Biochemist: Which surface does this minibinder cover on its target, a Burkholderia serine aminopeptidase S33 domain-containing protein?

Target sequence: MAITVETLQFAARDGRPLTGSLHIPPVSNRRAVLINSALGTPRPRYDAFARFLAEAGFSVLSYDNRGIGGSRTSVGDADRVRLRQWGEADLPAALDCLAARLPEARQFAVGHATGGRLLGLAPNLGQLSGIVTIAAGTAYRGDARGLAGIRLALAGYVTVPLAGRLLSRVPGRLLLGAEADVPAGIARDWARGCRQAGGDLDAAGSASRAGFEAYRGPLLAYAIEDDPLAPSAAVSALHRQFIHAEVESRWIAPHPGHAPIGQAGYFREDNRGLWPSLAGWLAAC

Starting binder: MRRYPGMSAEELFEEIIRRVEEIFPDNPEMVEFVRDGLEEAYFEMSPDFLIDFLEEVLEFFERL

In silico complex, binder last:
């Protein structure tokens, strides 16, 4: 069984070039999945998961948002790149790209953490037949569990604003789960969300929250038991904003004797035993 | 568990500012930038959360 992996480039809705990877199964199940990345997470993190879905017949597009990985430019990523552009320009273009490549496939999205939250900004979200989110909560300090709330407050009020003033790109370690550095504009927007629920997505008018209002289909929300940044309350608070979606919540706990899952670990290959349930849900839609 | 027992929120705030002044001795804009963030936190946080937060901030700057 030979999965084809194609590197491709496409334009965001405002013309910014983006890089993606399309995993194409040898025999299609006529379902196409967009993976919408967590903050500062380059697309290779999702390669094992994408291969798993492609082995099950899904066509899978992963991509790097502007300023990340293969979508970095040599010029002007710092203050010019904003988190809202990820949701309003990058994501909608990635969805359109996948639909254009696979016009007879039903379209789905898997949103990871911030990538799940950003789905609410995409005006074309209504074209999807199903959505899965993984560890996607409000990212607000008041919704986090235990010390994670204090760590989000440190990041949101002090360290990220300071680093964003001093550096064009903020190190991922200051962003509580990002692997890569991110443009300062992105980091500052994220920090606003840590301080105030919805502050990272703050926008004028209901059109800027078009995905939350447009999507009417089934939505599976995974809450990860050992993710204090997005406990079930934070996941629930986010998903209430999908006012027309048919939300189903699932709770995932790490298996005793296995490594923790956390916000990022669902997609690690040693956690691949969790993936068949998600694939089955997508297939049944 | 208190990392700085016996310090009020006001005392923690002032100690943070003192440490930031040491780190940026000729840069009052940077000191004011940190002060603004801490003042916003005072406005927005409950008293118990605020003290935990200020201790975390002080510890961060002490390790810098």
């Amino acid at each position: 069984m030979a999965i084809t992996v194609e590197t491709l480039q496409f334009a965001a809705r405002d013309g910014r070039p983006l890089t993606g990877s399309l995993h194409i199964p040898p025999v299609s199940n006529r379902r196409a999945v967009l993976i919408n990345s967590a903050l500062g997470t380059p697309r290779p993190r999702y390669d094992a998961f994408a291969r798993f879905l492609a082995e099950a017949g899904f066509s899978v597009l992963s991509y790097d948002n502007r300023g990340i990985g293969g979508s970095r430019t040599s010029v002007g990523d710092a203050d010019r790149v904003r988190l809202r552009q990820w949701g309003e320009a990058d994501l909608p273009a990635a969805l359109d790209c996948l639909a254009a490549r696979l016009p007879e496939a039903r379209q789905f999205a898997v949103g990871h953490a911030t990538g799940g939250r950003l789905l609410g900004l995409a005006p074309n979200l209504g074209q999807l037949s199903g959505i899965v989110t993984i560890a996607a909560g409000t990212a607000y300090r008041g919704d986090a569990r235990g010390l994670a709330g204090i760590r989000l407050a440190l990041a949101g009020y002090v360290t990220v604003p300071l680093a964003g003033r001093l550096l064009s790109r903020v190190p991922g370690r200051l962003l509580l789960g990002a692997e890569a550095d991110v443009p300062a504009g992105i980091a500052r927007d994220w920090a606003r969300g840590c301080r105030q629920a919805g502050g990272d997505l703050d926008a004028a008018g209901s059109a800027s929250r078009a995905g939350f209002e447009a999507y009417r289909g089934p939505l599976l929300a995974y809450a990860i038991e050992d993710d204090p940044l997005a406990p079930s309350a934070a996941v629930s608070a986010l998903h209430r904003q999908f006012i027309h979606a048919e939300v189903e919540s699932r709770w995932i706990a790490p298996h005793p004797g296995h490594a923790p899952i956390g916000q990022a670990g669902y997609f690690r290959e040693d956690n691949r035993g969790l993936w068949p349930s998600l694939a089955g849900w997508l297939a049944a839609c | 568990m208190r990392r700085y027992p016996g310090m009020s929120a006001e005392e923690l705030f002032e100690e943070i500012i003192r440490r930031v002044e040491e780190i940026f001795p000729d840069n009052p804009e940077m000191v004011e930038f940190v002060r603004d963030g801490l003042e916003e936190a005072y406005f927005e946080m409950s008293p118990d959360f605020l003290i935990d937060f200020l201790e975390e901030v002080l510890e961060f700057f002490e390790r810098l």

Structural biologist: It covers a largely hydrophobic helical stretch, including target I150, L154, Y157, V158 and L162, bordered by arginines. The binder's second and third helices supply most of the contacts. All structures and binding outcomes here are computed, and none comes from an experiment.

Biochemist: The first trial is E56→L in the binder's third helix. E56 lies against target I150 and L154 and forms a salt bridge with R151. What happens?

Structural biologist: The substitution is predicted to impair binding, so the starting binder remains the parent sequence. Leucine touches all three residues but cannot pair with the arginine's charge, which may be the cost.

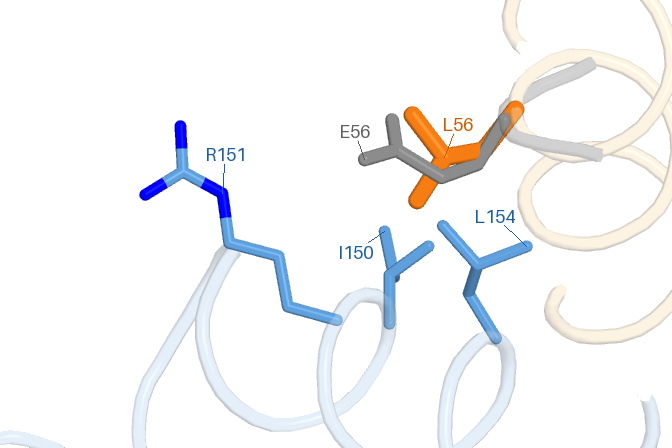
E56→L beside target I150, R151 and L154, with the old side chain gray, the new one orange and target residues blue. Throughout, dashed lines are the polar contacts of just the one model drawn; the description keeps to bonds found in a majority of the models.

Biochemist: What about L38→V + F53→M? Binder L38 only grazes target V158, while F53 rests on A153, L154, Y157 and V158.

Structural biologist: The pair is computed to be strongly unfavorable, and no reliable bound arrangement emerges. Losing a central aromatic ring is a plausible cause, but the two effects cannot be separated.

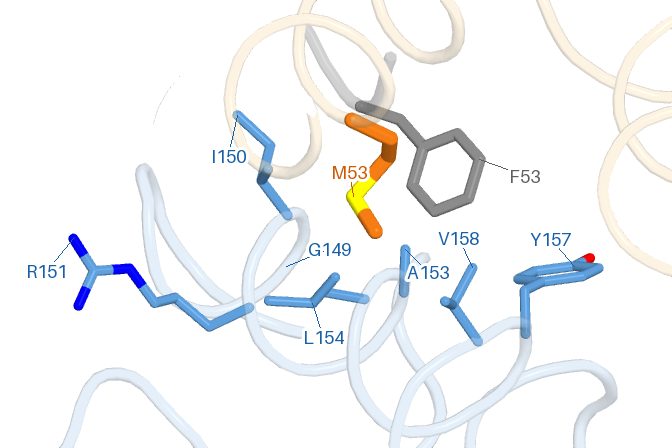
F53→M, with the variant laid onto the earlier design's pose, among target I150, A153, L154, Y157 and V158.

Biochemist: And M45→Y? This binder loop residue contacts target R141 and Y157.

Structural biologist: It is predicted to be highly deleterious. The binder's placement is too uncertain to read contacts from, though a rigid ring may not fit where flexible methionine does.

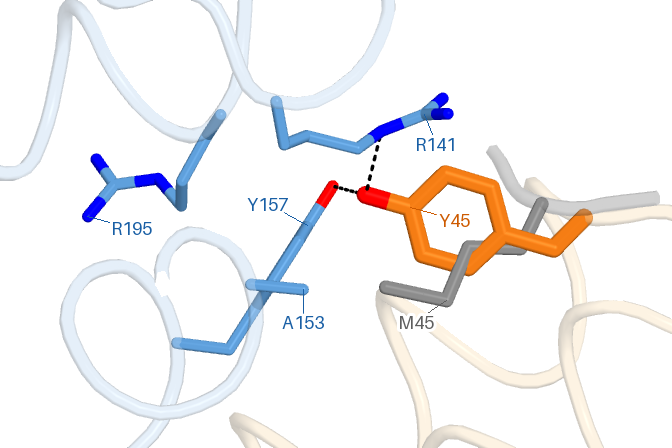
M45→Y with target R141, A153, Y157 and R195.

Biochemist: In the binder's second helix, E44 leans on target Y157 and hydrogen-bonds to it. What does E44→D do?

Structural biologist: The modelled interaction gets much stronger, and D44 enters the parent sequence. It keeps both Y157 contacts and adds a backbone hydrogen bond with target R141, perhaps because the shorter side chain allows a closer approach. The gain comes despite binder E56 losing its salt bridge to R151.

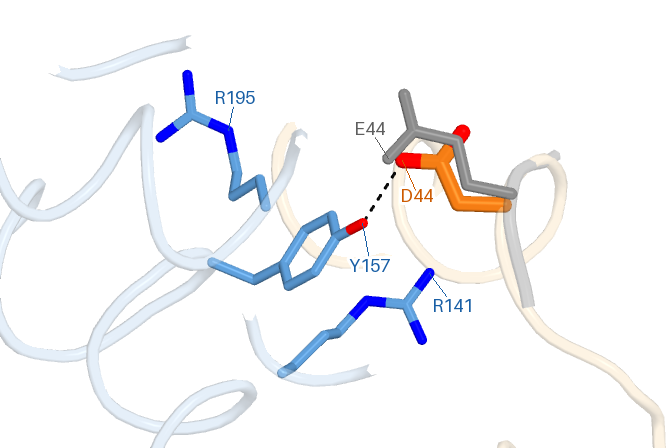
E44→D with target R141, Y157 and R195.

Biochemist: How does F33→I + E56→H fare? F33, in the second helix, meets target P161, L162 and R165, and E56 now touches I150 and L154.

Structural biologist: Together they are predicted to be beneficial, and both are carried forward. I33 keeps the same partners, while H56 retains only I150. Binder E29 gains packing against R165, and V34 against L162, but F49 loses target R141 and F53 loses L154 and V158. The second helix may settle more snugly, though neither substitution can take sole credit.

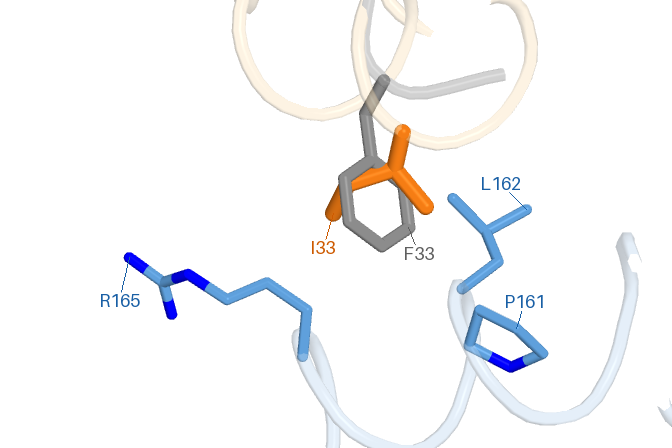
F33→I with target P161, L162 and R165.

Biochemist: Next is E40→D + D44→L. Binder E40 touches target Y157 and forms a salt bridge with R195, while D44 hydrogen-bonds with R141 and Y157.

Structural biologist: This is predicted to impair binding severely. D40 still touches Y157 but loses the salt bridge, and L44 merely brushes R141 and Y157. Either loss of polar contacts could contribute.

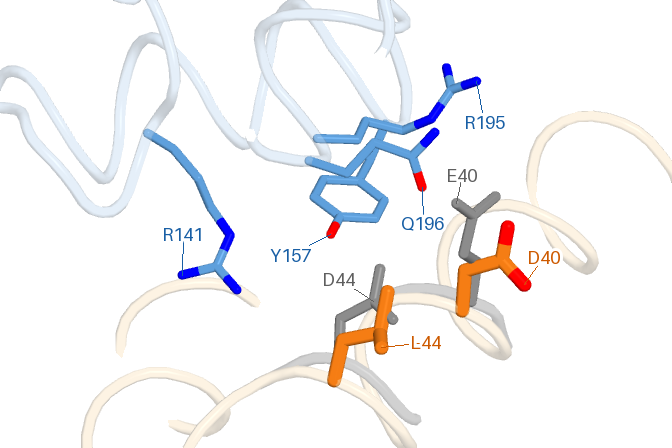
E40→D + D44→L with target R141, Y157, R195 and Q196.

Biochemist: And D44→L alone, replacing that partner of R141 and Y157 while keeping E40?

Structural biologist: The modelled interaction again gets much weaker, so this substitution is damaging by itself. Leucine only skims target R141, Y157, R195 and Q196. Both hydrogen bonds disappear, probably with too little packing in return.

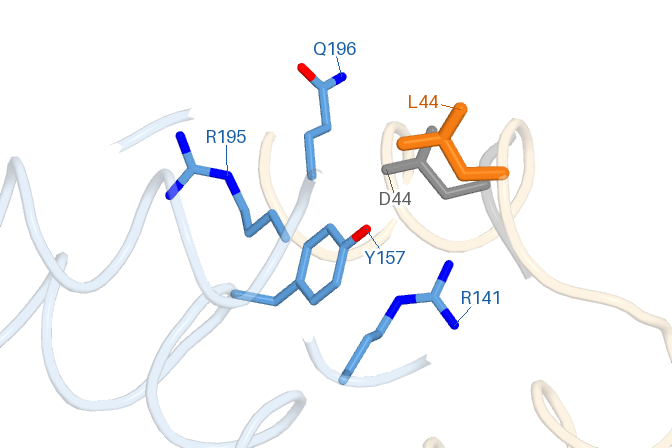
D44→L with target R141, Y157, R195 and Q196.

Biochemist: What about I33→V, where the binder meets target P161, L162 and R165?

Structural biologist: It is predicted to be neutral, and the parent sequence keeps I33. Valine reaches the same three residues, although binder E29 loses its packing against R165. Either branched hydrophobic side chain seems sufficient.

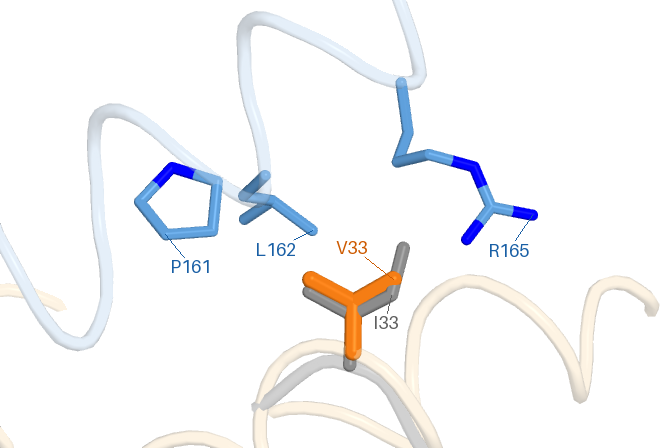
I33→V with target P161, L162 and R165.

Biochemist: G37, in the binder's second helix, makes only glancing contact with target Y157. What does G37→F do?

Structural biologist: That is computed to be very unfavorable. The ring reaches target Y157, P161 and R195, but binder I33 loses L162 and V57 loses L154. Added bulk here may wedge the surfaces apart.

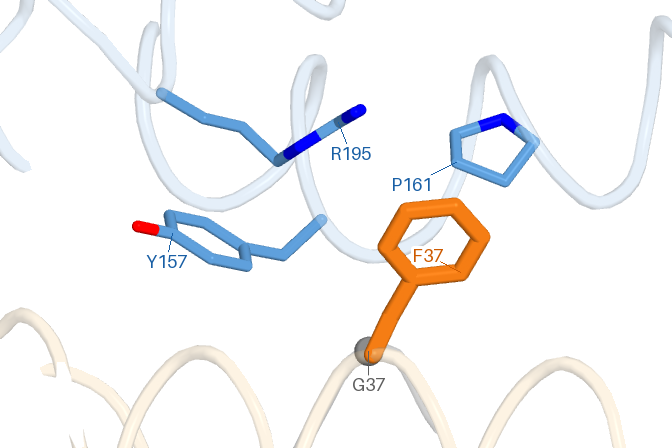
G37→F with target Y157, P161 and R195.

Biochemist: And H56→T? The histidine touches only target I150.

Structural biologist: Predicted binding is essentially unchanged, so H56 stays. Threonine contacts both I150 and L154, suggesting that extra packing here counts for little.

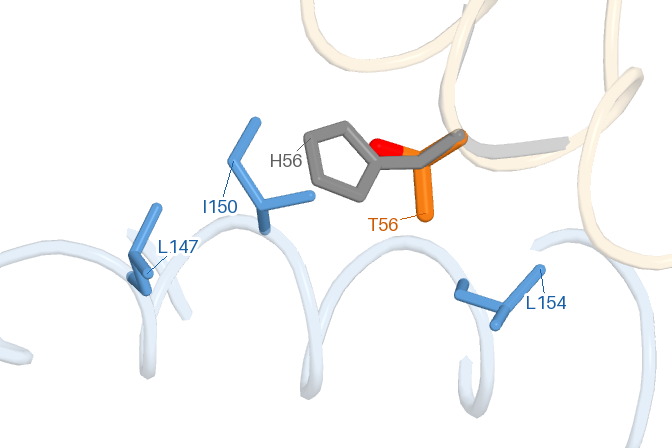
H56→T with target L147, I150 and L154.

Biochemist: How about D44→L + D52→E? D44 bonds with target R141 and Y157, and D52, in the third helix, sits against I150.

Structural biologist: The combination is predicted to be strongly deleterious. E52 keeps the I150 contact, while L44 again lacks the hydrogen bonds. D44→L alone could account for the result, leaving the effect of E52 unclear.

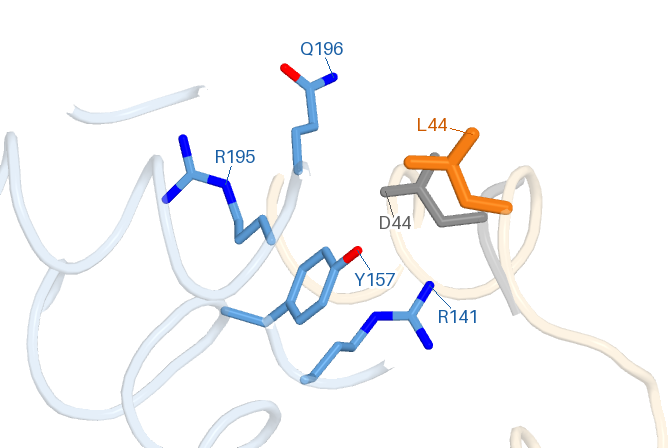
D44→L with target R141, Y157, R195 and Q196.

Biochemist: Then E40→W + F49→V? E40 touches target Y157 and pairs with R195, while F49, in the third helix, covers G149, I150 and A153.

Structural biologist: The modelled interaction gets weaker. W40 lies against Y157 and R195 without a salt bridge, and V49 leaves its patch, just grazing target R141. The lost charge pair, the lost aromatic cover, or both may be responsible.

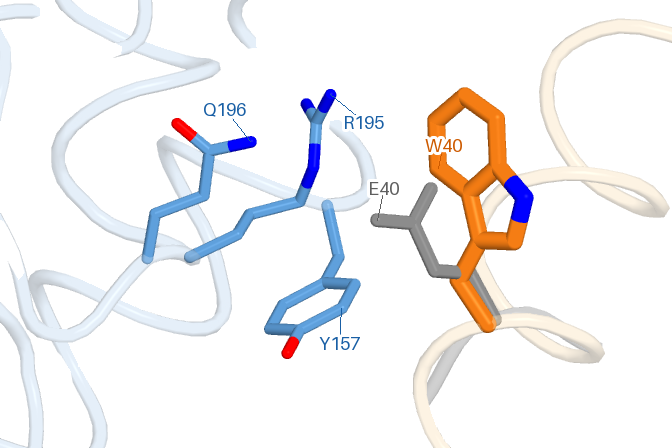
E40→W with target Y157, R195 and Q196.

Biochemist: What of I33→F + D44→S? I33 contacts target P161, L162 and R165, and D44 has its two hydrogen bonds and rests against Y157.

Structural biologist: This trial is computed to be highly unfavorable. Serine keeps both hydrogen bonds but loses the Y157 packing. F33 misses L162, binder E29 loses R165, salt bridge included, and binder F24 loses target L166. The hydrogen bonds alone apparently cannot preserve the interface, though the blame cannot be assigned to one substitution.

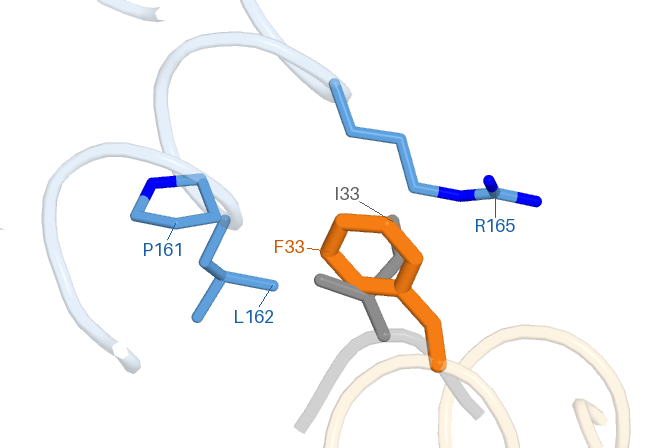
I33→F with target P161, L162 and R165.

Biochemist: And G37→L, at the glycine that just brushes target Y157?

Structural biologist: It is predicted to impair binding, though less than phenylalanine. Leucine contacts target Y157, P161 and R195, and binder F60 gains V158, but I33 loses P161 and L162. Again, bulk seems to displace neighboring packing.

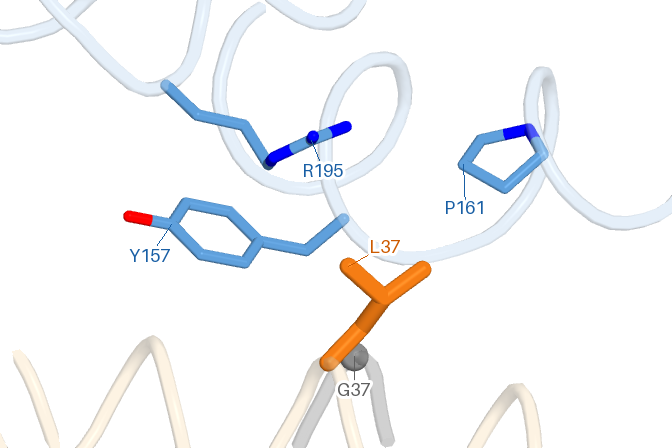
G37→L with target Y157, P161 and R195.

Biochemist: Which design comes out best overall?

Structural biologist: The one carrying F33→I + E44→D + E56→H. Its predicted binding is much stronger than the starting binder's, and its interface is modelled with confidence.

Final binder: MRRYPGMSAEELFEEIIRRVEEIFPDNPEMVEIVRDGLEEAYFDMSPDFLIDFLEHVLEFFERL

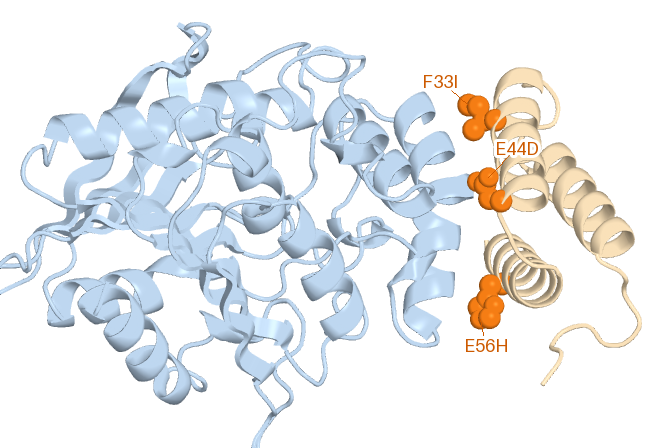
The whole final complex, with the target pale blue, the binder pale orange and the side chains that differ from the start as orange spheres.

Biochemist: So what does this target want from a binder?

Structural biologist: The predictions favor a hydrophobic face bordered by well-placed acids. The clearest preference is aspartate at binder position 44, engaging target R141 and Y157. Binder E40 and E29 pair with R195 and R165, while F49, F53, V57, F60 and F61 cover the hydrophobic stretch, although no trial isolates their contributions.

They also favor methionine over tyrosine at 45 and glycine at 37, and accept isoleucine or valine at 33 and histidine or threonine at 56. They argue against leucine at 44 or 56 and against bulky side chains at 37, where new contacts appear to come at the expense of existing ones.